Scientist: The target is a thioesterase domain-containing protein from Helicobacter, or possibly one domain of it.
Target sequence: MYQTRIYYEDTDCGGIVYHSNYLKYCERARSEWFFSQGILPQQNNIGFVVKNMTLDFLSPAKLGDLLTIHTEILEQKNVSITLKQTILRDSLQKNSLEKSDSKPIFTAIITLVCLESTTQRITKIPQWAKEIFQISH
Starting minibinder, the best design so far: MTEKEYIAAFKAFDKFQEKRVEAYQEFAKEASKLSKRPKRATIEFSFHFDEDNGKVTIEVNVTFIYPKEKN
Structures and binding changes here alike come from a computational model's predictions; none of them was observed in an experiment.

Scientist: The first design is Y6F/R20D/Y24G, all on the binder's helix 1. Y6 has no steady contact, R20 only grazes the target's V50, and Y24 lies against the target's L23 and M53. Does Y6F/R20D/Y24G strengthen the binding of the binder to the target?

Colleague: No, binding is predicted to get weaker. The model no longer places the binder reliably, so there are no new contacts to read. Y24G removes a whole aromatic side chain from a greasy patch, which probably hurts, but the three mutations can't be separated.

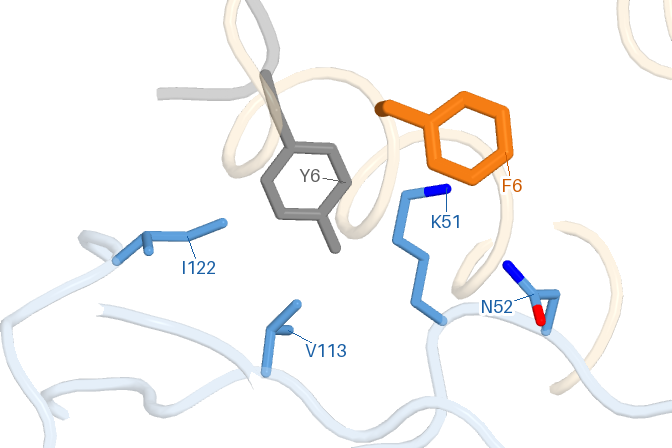
Y6F, with the old side chain in gray, the new one in orange and the target's K51, N52, V113 and I122 in blue. Throughout, dashed lines are the polar contacts of just the one model drawn; the text goes by what most predictions agree on, which may be fewer bonds.

Scientist: So the starting binder remains the best design so far. Next is F10Y/R20V/K39R. F10, on the helix, has no steady contact, R20 has that slight touch on V50, and K39, on strand 1, pairs backbone to backbone with the target's F57. Is binding lost with F10Y/R20V/K39R?

Colleague: No, it's predicted to be preserved, at about the same level. The binder settles into a different pose, in which Y10 reaches the target's V49 while V20 and R39 hold nothing steadily. The contacts don't explain why losing the K39 pairing costs so little.

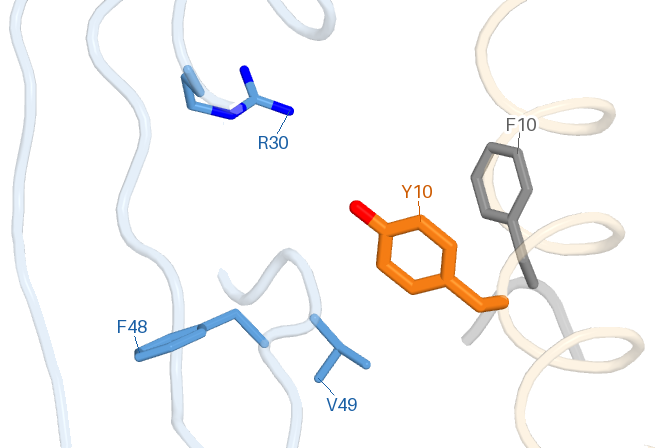
F10Y, shown with the target's R30, F48 and V49.

Scientist: Then S32D/R37Q/A41I, again on the starting binder. S32, late in the helix, touches nothing steadily. R37, in the loop after it, forms a salt bridge with the target's D12 and rests on I16 and H19. A41, on strand 1, pairs by backbone with L55. Would S32D/R37Q/A41I be considered an affinity-maturing change?

Colleague: No, it's predicted to erode affinity. The model loses its grip on the pose, so no replacement contacts can be described. Isoleucine is much bulkier than alanine, and position 41 may lack room for it, but that is only one candidate among three.

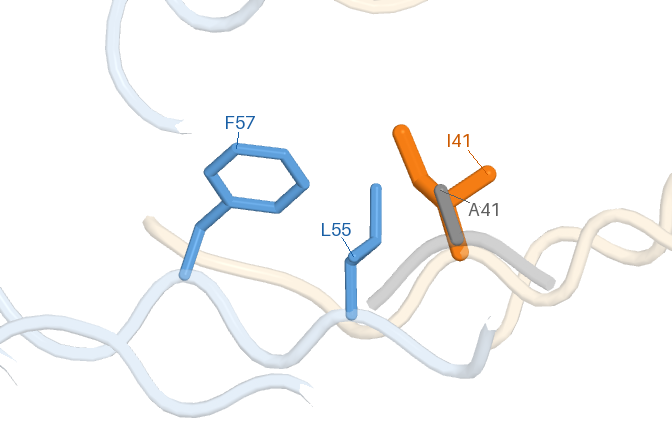
A41I, shown with the target's L55 and F57.

Scientist: Still the starting binder, now with Y6R/F10K/S32K. None of the three helix residues being replaced has a steady contact. Does the binder bind the target better with Y6R/F10K/S32K?

Colleague: No, about the same, by the model's estimate. R6, K10 and K32 find no steady partner either, which fits a flat result. Elsewhere, R37 loses its salt bridge with the target's D12, with no visible penalty.

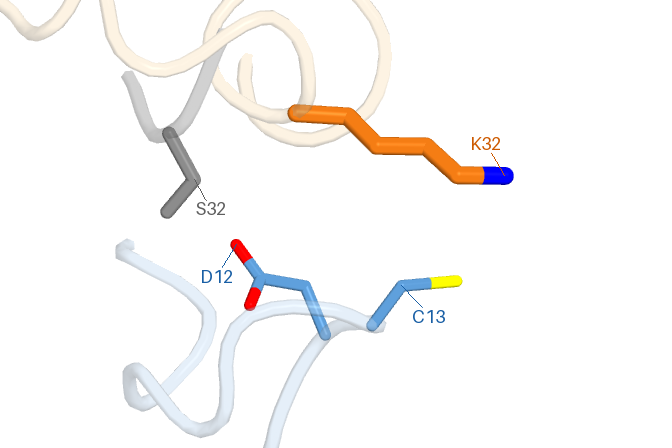
S32K, shown with the target's D12 and C13.

Scientist: That makes me curious about R37. The next design is E3V/L34A/R37Q. E3 touches nothing steadily, L34 makes slight contact with D12, and R37 has its D12 salt bridge plus I16 and H19. Would it be possible for you to tell me how binding shifts, if at all, with the E3V/L34A/R37Q variant of this binder?

Colleague: It isn't predicted to shift. V3 and A34 hold nothing steadily, while Q37 hydrogen-bonds to the target's H19 and rests against it. That new polar contact may partly make up for the lost charge pair.

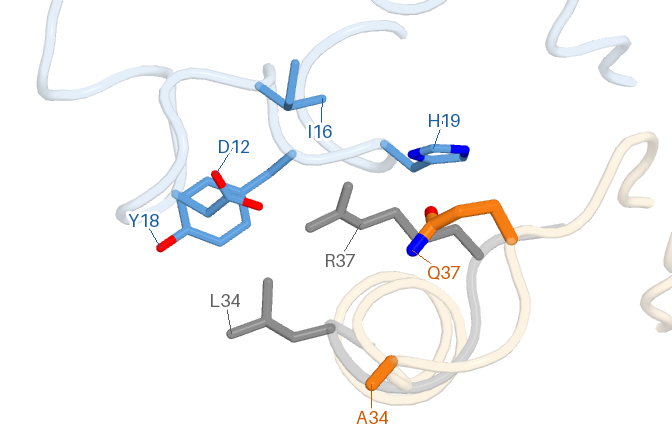
R37Q and L34A, shown with the target's D12, I16, Y18 and H19.

Scientist: The starting binder is still the one to beat. Now A12V/T42L/F47Y. A12, on the helix, and F47, on strand 1, have no steady contact, and T42, also on strand 1, only brushes M53 and T54. Does A12V/T42L/F47Y strengthen the binding of the binder to the target?

Colleague: Yes, it's predicted to strengthen binding, so all three mutations are carried forward. V12 now sits against the target's S117 and Q120, L42 against T54, and Y47 against V49, with its side chain hydrogen-bonded to the backbone of V50. The binder's M1 also reaches N44, and F13 and F16 reach L115. Extra nonpolar surface at 12 and 42 probably helps, though the gain belongs to the set.

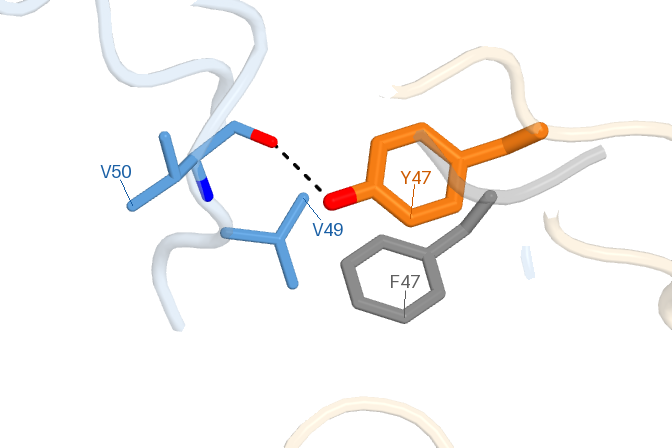
F47Y, shown with the target's V49 and V50.

Scientist: On that new best design so far, Y24A/F45M/E51D. Y24 lies against L23. F45, on strand 1, covers V50 and K51 and pairs by backbone with K51. E51, in the loop after the strand, has a salt bridge with the target's R121. Is binding lost with Y24A/F45M/E51D?

Colleague: Yes, binding is predicted to decline, and by a large margin. No trustworthy pose comes back. Two aromatic rings disappear at once, a likely loss of contact surface, but the share owed to each mutation is unknown.

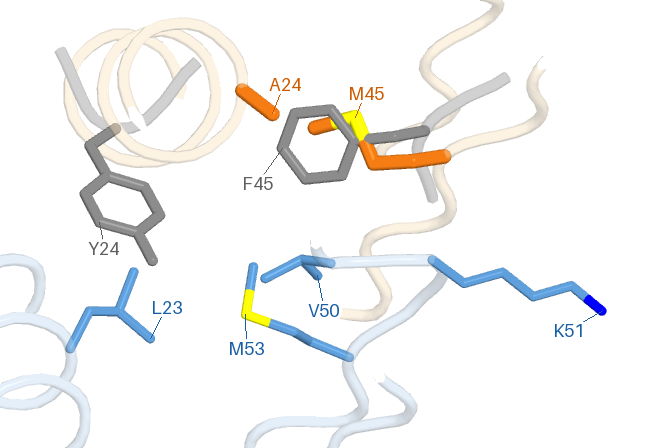
F45M and Y24A, shown with the target's L23, V50, K51 and M53.

Scientist: So we return to the A12V/T42L/F47Y binder and try K15F/R37N/A41R. K15, on the helix, hydrogen-bonds to Q120. R37 has D12, I16 and H19, and A41 pairs with L55 and rests on it. Would K15F/R37N/A41R be considered an affinity-maturing change?

Colleague: No, it's predicted to erode affinity severely. Again the model can't settle on a pose. A41R puts a long, charged side chain where a small nonpolar one met a leucine, a plausible cause, though all three mutations disturb existing contacts.

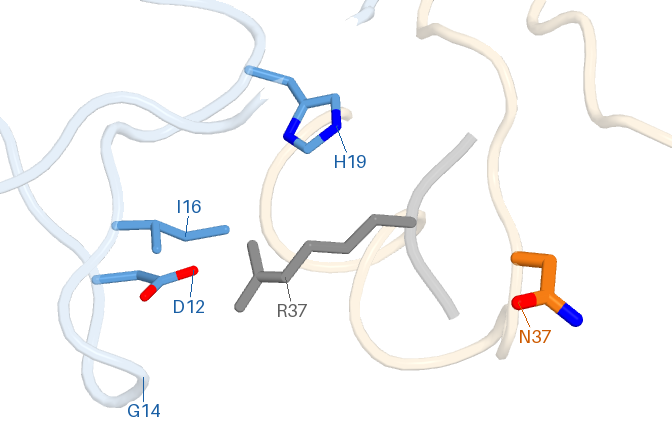
R37N, shown with the target's D12, G14, I16 and H19.

Scientist: Here is a single mutation on the same best design so far: F45W. F45 still covers V50 and K51 and pairs by backbone with K51. Does the binder bind the target better with F45W?

Colleague: No, much worse, according to the prediction. The placement becomes unreliable, and this time only one mutation can be responsible. Tryptophan is aromatic too, so a ring alone isn't enough; its larger size is the likely problem.

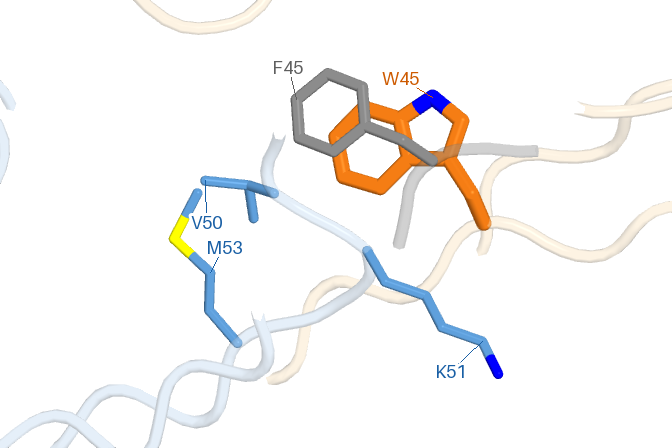
F45W, shown with the target's V50, K51 and M53.

Scientist: Same parent, with R20E/F27M/F45H. R20 now has a salt bridge with the target's E27, though the target's R30 is also near. F27, on the helix, nestles among S20, L23, L55 and F57, and F45 is as before. Would it be possible for you to tell me how binding shifts, if at all, with the R20E/F27M/F45H variant of this binder?

Colleague: It's predicted to shift sharply downward, with no dependable pose. F45H swaps a greasy ring for a smaller, more polar one, and F45W has already shown how sensitive that position is. R20E and F27M could contribute as well.

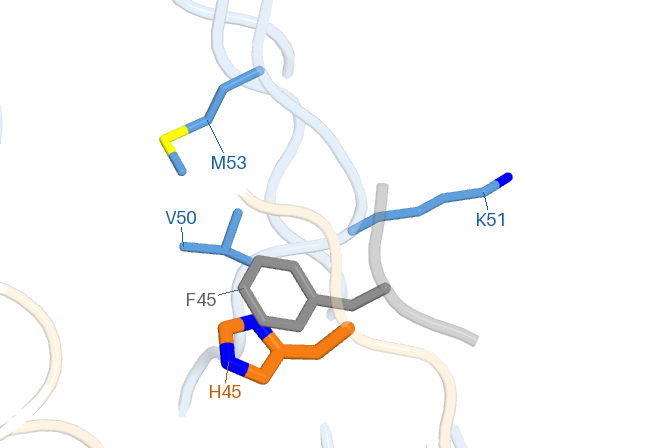
F45H, shown with the target's V50, K51 and M53.

Scientist: Another single mutation on the A12V/T42L/F47Y binder: F49Y, near the end of strand 1. F49 rests against the target's Q120. Does F49Y strengthen the binding of the binder to the target?

Colleague: Yes, it's predicted to strengthen binding, and F49Y joins the best design so far. Y49 keeps the Q120 contact, and the side chain of Y47 now hydrogen-bonds to Q120's backbone. Some contacts go: M1 with N44, A9 with N45, F13 with I46. Tyrosine's hydroxyl may simply suit polar surroundings better than phenylalanine does.

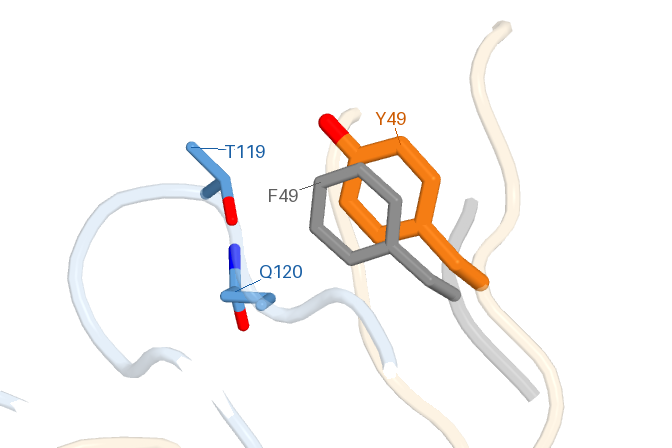
F49Y, shown with the target's T119 and Q120.

Scientist: On top of that, E26K/F27M/V62I. E26, on the helix, and V62, on strand 2, touch nothing steadily. F27 sits among H19, S20, L23 and F57. Is binding lost with E26K/F27M/V62I?

Colleague: No, it's predicted to be gained, so these three are kept too. M27 holds all of F27's contacts and adds L55; K26 and I62 still touch nothing. A31 now meets H19, and P38's backbone hydrogen-bonds to H19, while R40 loses T54. Methionine is nonpolar and flexible, which may suit this greasy patch, but the trio was never split.

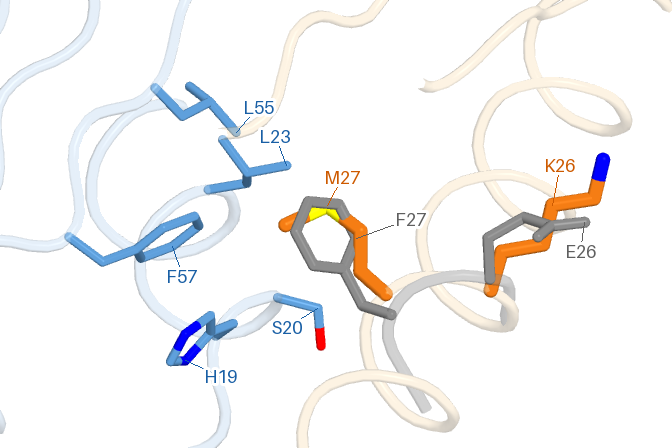
F27M and E26K, shown with the target's H19, S20, L23, L55 and F57.

Scientist: From this latest best design so far, Y24R/K33A/A41V. Y24 lies over S20, L23 and K24, K33 has no steady contact, and A41 pairs with L55 and rests on it. Would Y24R/K33A/A41V be considered an affinity-maturing change?

Colleague: No, affinity is predicted to stay flat. R24 covers the same three target residues, A33 touches nothing, and V41 keeps L55 while adding F57. R40 also regains T54. R24 brings positive charge near the target's K24, which may offset what the valine adds.

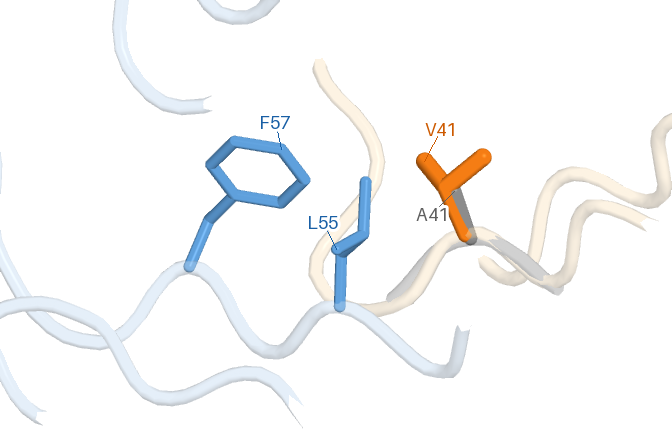
A41V, shown with the target's L55 and F57.

Scientist: So none of those is kept. A41V returns in R20M/A28I/A41V. R20 has its salt bridge with E27, A28 just touches S20 from the helix, and A41 is as before. Does the binder bind the target better with R20M/A28I/A41V?

Colleague: Yes, better, the model predicts, and all three are carried forward. M20 gives up the salt bridge and lies against V50 and M53, I28 reaches Y18, and V41 again spans L55 and F57. R40 regains T54, while M27 loses L55 and both A31 and P38 lose H19. The added nonpolar surface probably outweighs those losses, with no single mutation earning the credit.

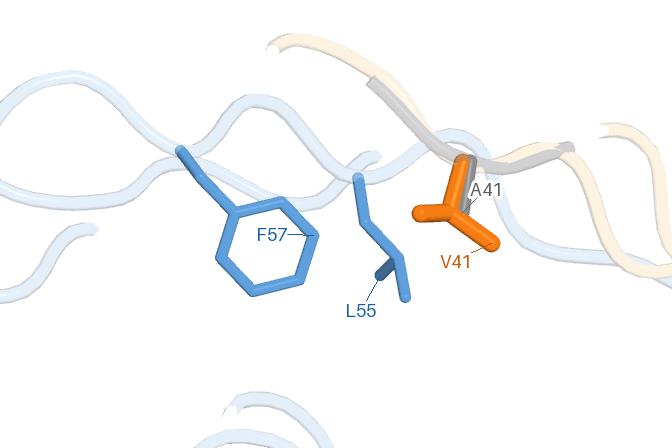
A41V, shown with the target's L55 and F57.

Scientist: Now F13H/M20W/V41Y on that binder. F13, on the helix, is surrounded by Q42, G47, V49, L115 and S117. M20 has V50 and M53, and V41 has L55 and F57. Would it be possible for you to tell me how binding shifts, if at all, with the F13H/M20W/V41Y variant of this binder?

Colleague: It's predicted to shift far downward, and the pose can't be trusted. F13H puts a more polar ring in a largely nonpolar setting, while the other two mutations add bulk. Any of them could be to blame.

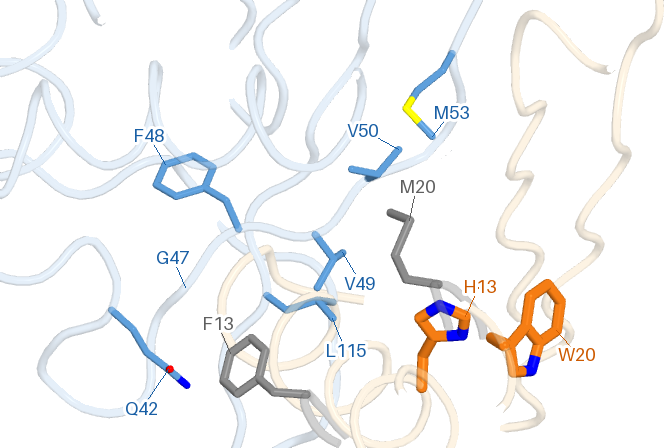
F13H and M20W, shown with the target's Q42, G47, F48, V49, V50, M53 and L115.

Scientist: Same parent, with A9Q/F10M/R40K. A9's backbone hydrogen-bonds to S117, F10 now rests on Q42, and R40, on strand 1, meets T54 and has a salt bridge with D56. Does A9Q/F10M/R40K strengthen the binding of the binder to the target?

Colleague: No, binding is predicted to stay about the same. Q9 makes only slight contact with N45 and S117, and M10 holds nothing steadily. K40 loses T54 but keeps the D56 salt bridge, as its positive charge would allow, and that may help explain the flat result.

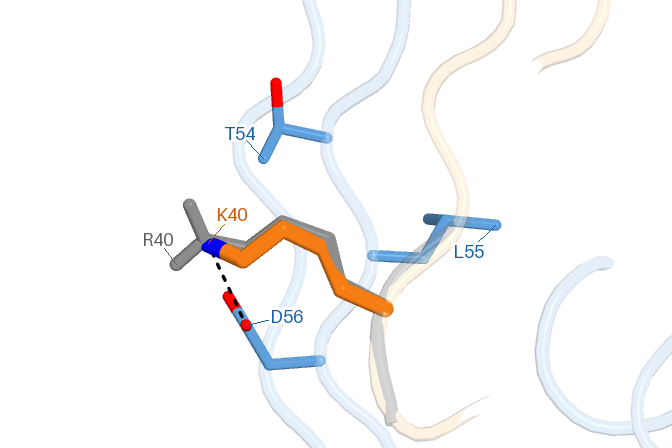
R40K, shown with the target's T54, L55 and D56.

Scientist: The best design so far still carries R20M/A28I/A41V and everything before it. On it, F13Y/F16L/F45L. F13 has the same surroundings as before, F16 touches V49 and L115 from the helix, and F45 covers V50 and K51 and pairs with K51. Is binding lost with F13Y/F16L/F45L?

Colleague: Yes, binding is predicted to decline steeply, and no credible pose survives. F16L and F45L each remove an aromatic ring, and F13Y adds a polar hydroxyl in a mostly nonpolar setting. The loss can't be divided among them.

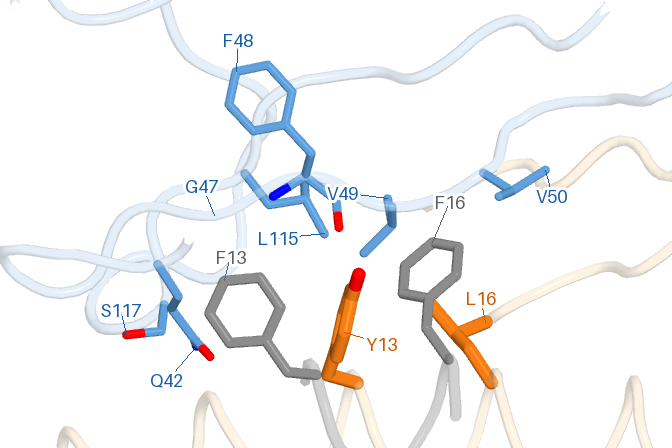
F13Y and F16L, shown with the target's Q42, G47, F48, V49, V50, L115 and S117.

Scientist: Which binder comes out on top, then?

Colleague: The one carrying A12V/T42L/F47Y, F49Y, E26K/F27M/V62I and R20M/A28I/A41V. It is predicted to bind far better than the starting binder, with a confidently modelled interface.
Final binder sequence: MTEKEYIAAFKVFDKFQEKMVEAYQKMIKEASKLSKRPKRVLIEFSYHYDEDNGKVTIEVNITFIYPKEKN

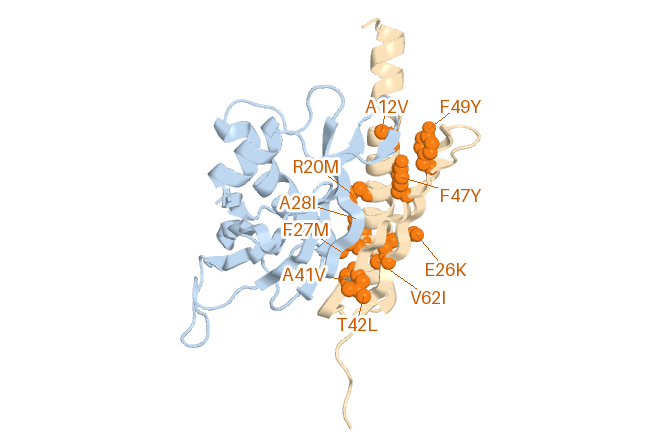
The whole final complex, with the target in pale blue, the binder in pale orange and the side chains that differ from the start as orange spheres.

Scientist: What does this target want from a binder?

Colleague: The predictions favor a nonpolar helix face beside a well-paired strand. On the strand, keep F45 against V50 and K51. Tryptophan alone fails there, and methionine, histidine and leucine fail in company. On the helix, F13 and F16 fill the area around V49 and L115. Both changes tried at F13 and the one at F16 came in failing sets, so keeping them is the cautious choice.

Scientist: And around those?

Colleague: Medium-sized nonpolar side chains are favored: valine at 12, methionine at 20 and 27, isoleucine at 28, leucine at 42. All arrived in groups, and F27M also appeared in a failing set, so each one's worth is uncertain. At 41, valine fits, while isoleucine, arginine and tyrosine appear only in losing designs; avoid bulk there. At 24, a side chain with reach seems useful: tyrosine and arginine hold the same contacts, while glycine and alanine appear only in losing sets.

Scientist: Where does polarity belong?

Colleague: At the strand's far end, near Q120. Tyrosine at 49 has the clearest support, having been tested alone, and tyrosine at 47 hydrogen-bonds there too. Keep a positive charge at 40 for D56; arginine or lysine will do. R37's salt bridge with D12 looks helpful but not essential, since designs without it sometimes hold level. Position 10 tolerates several side chains, so it is a poor place to look for gains.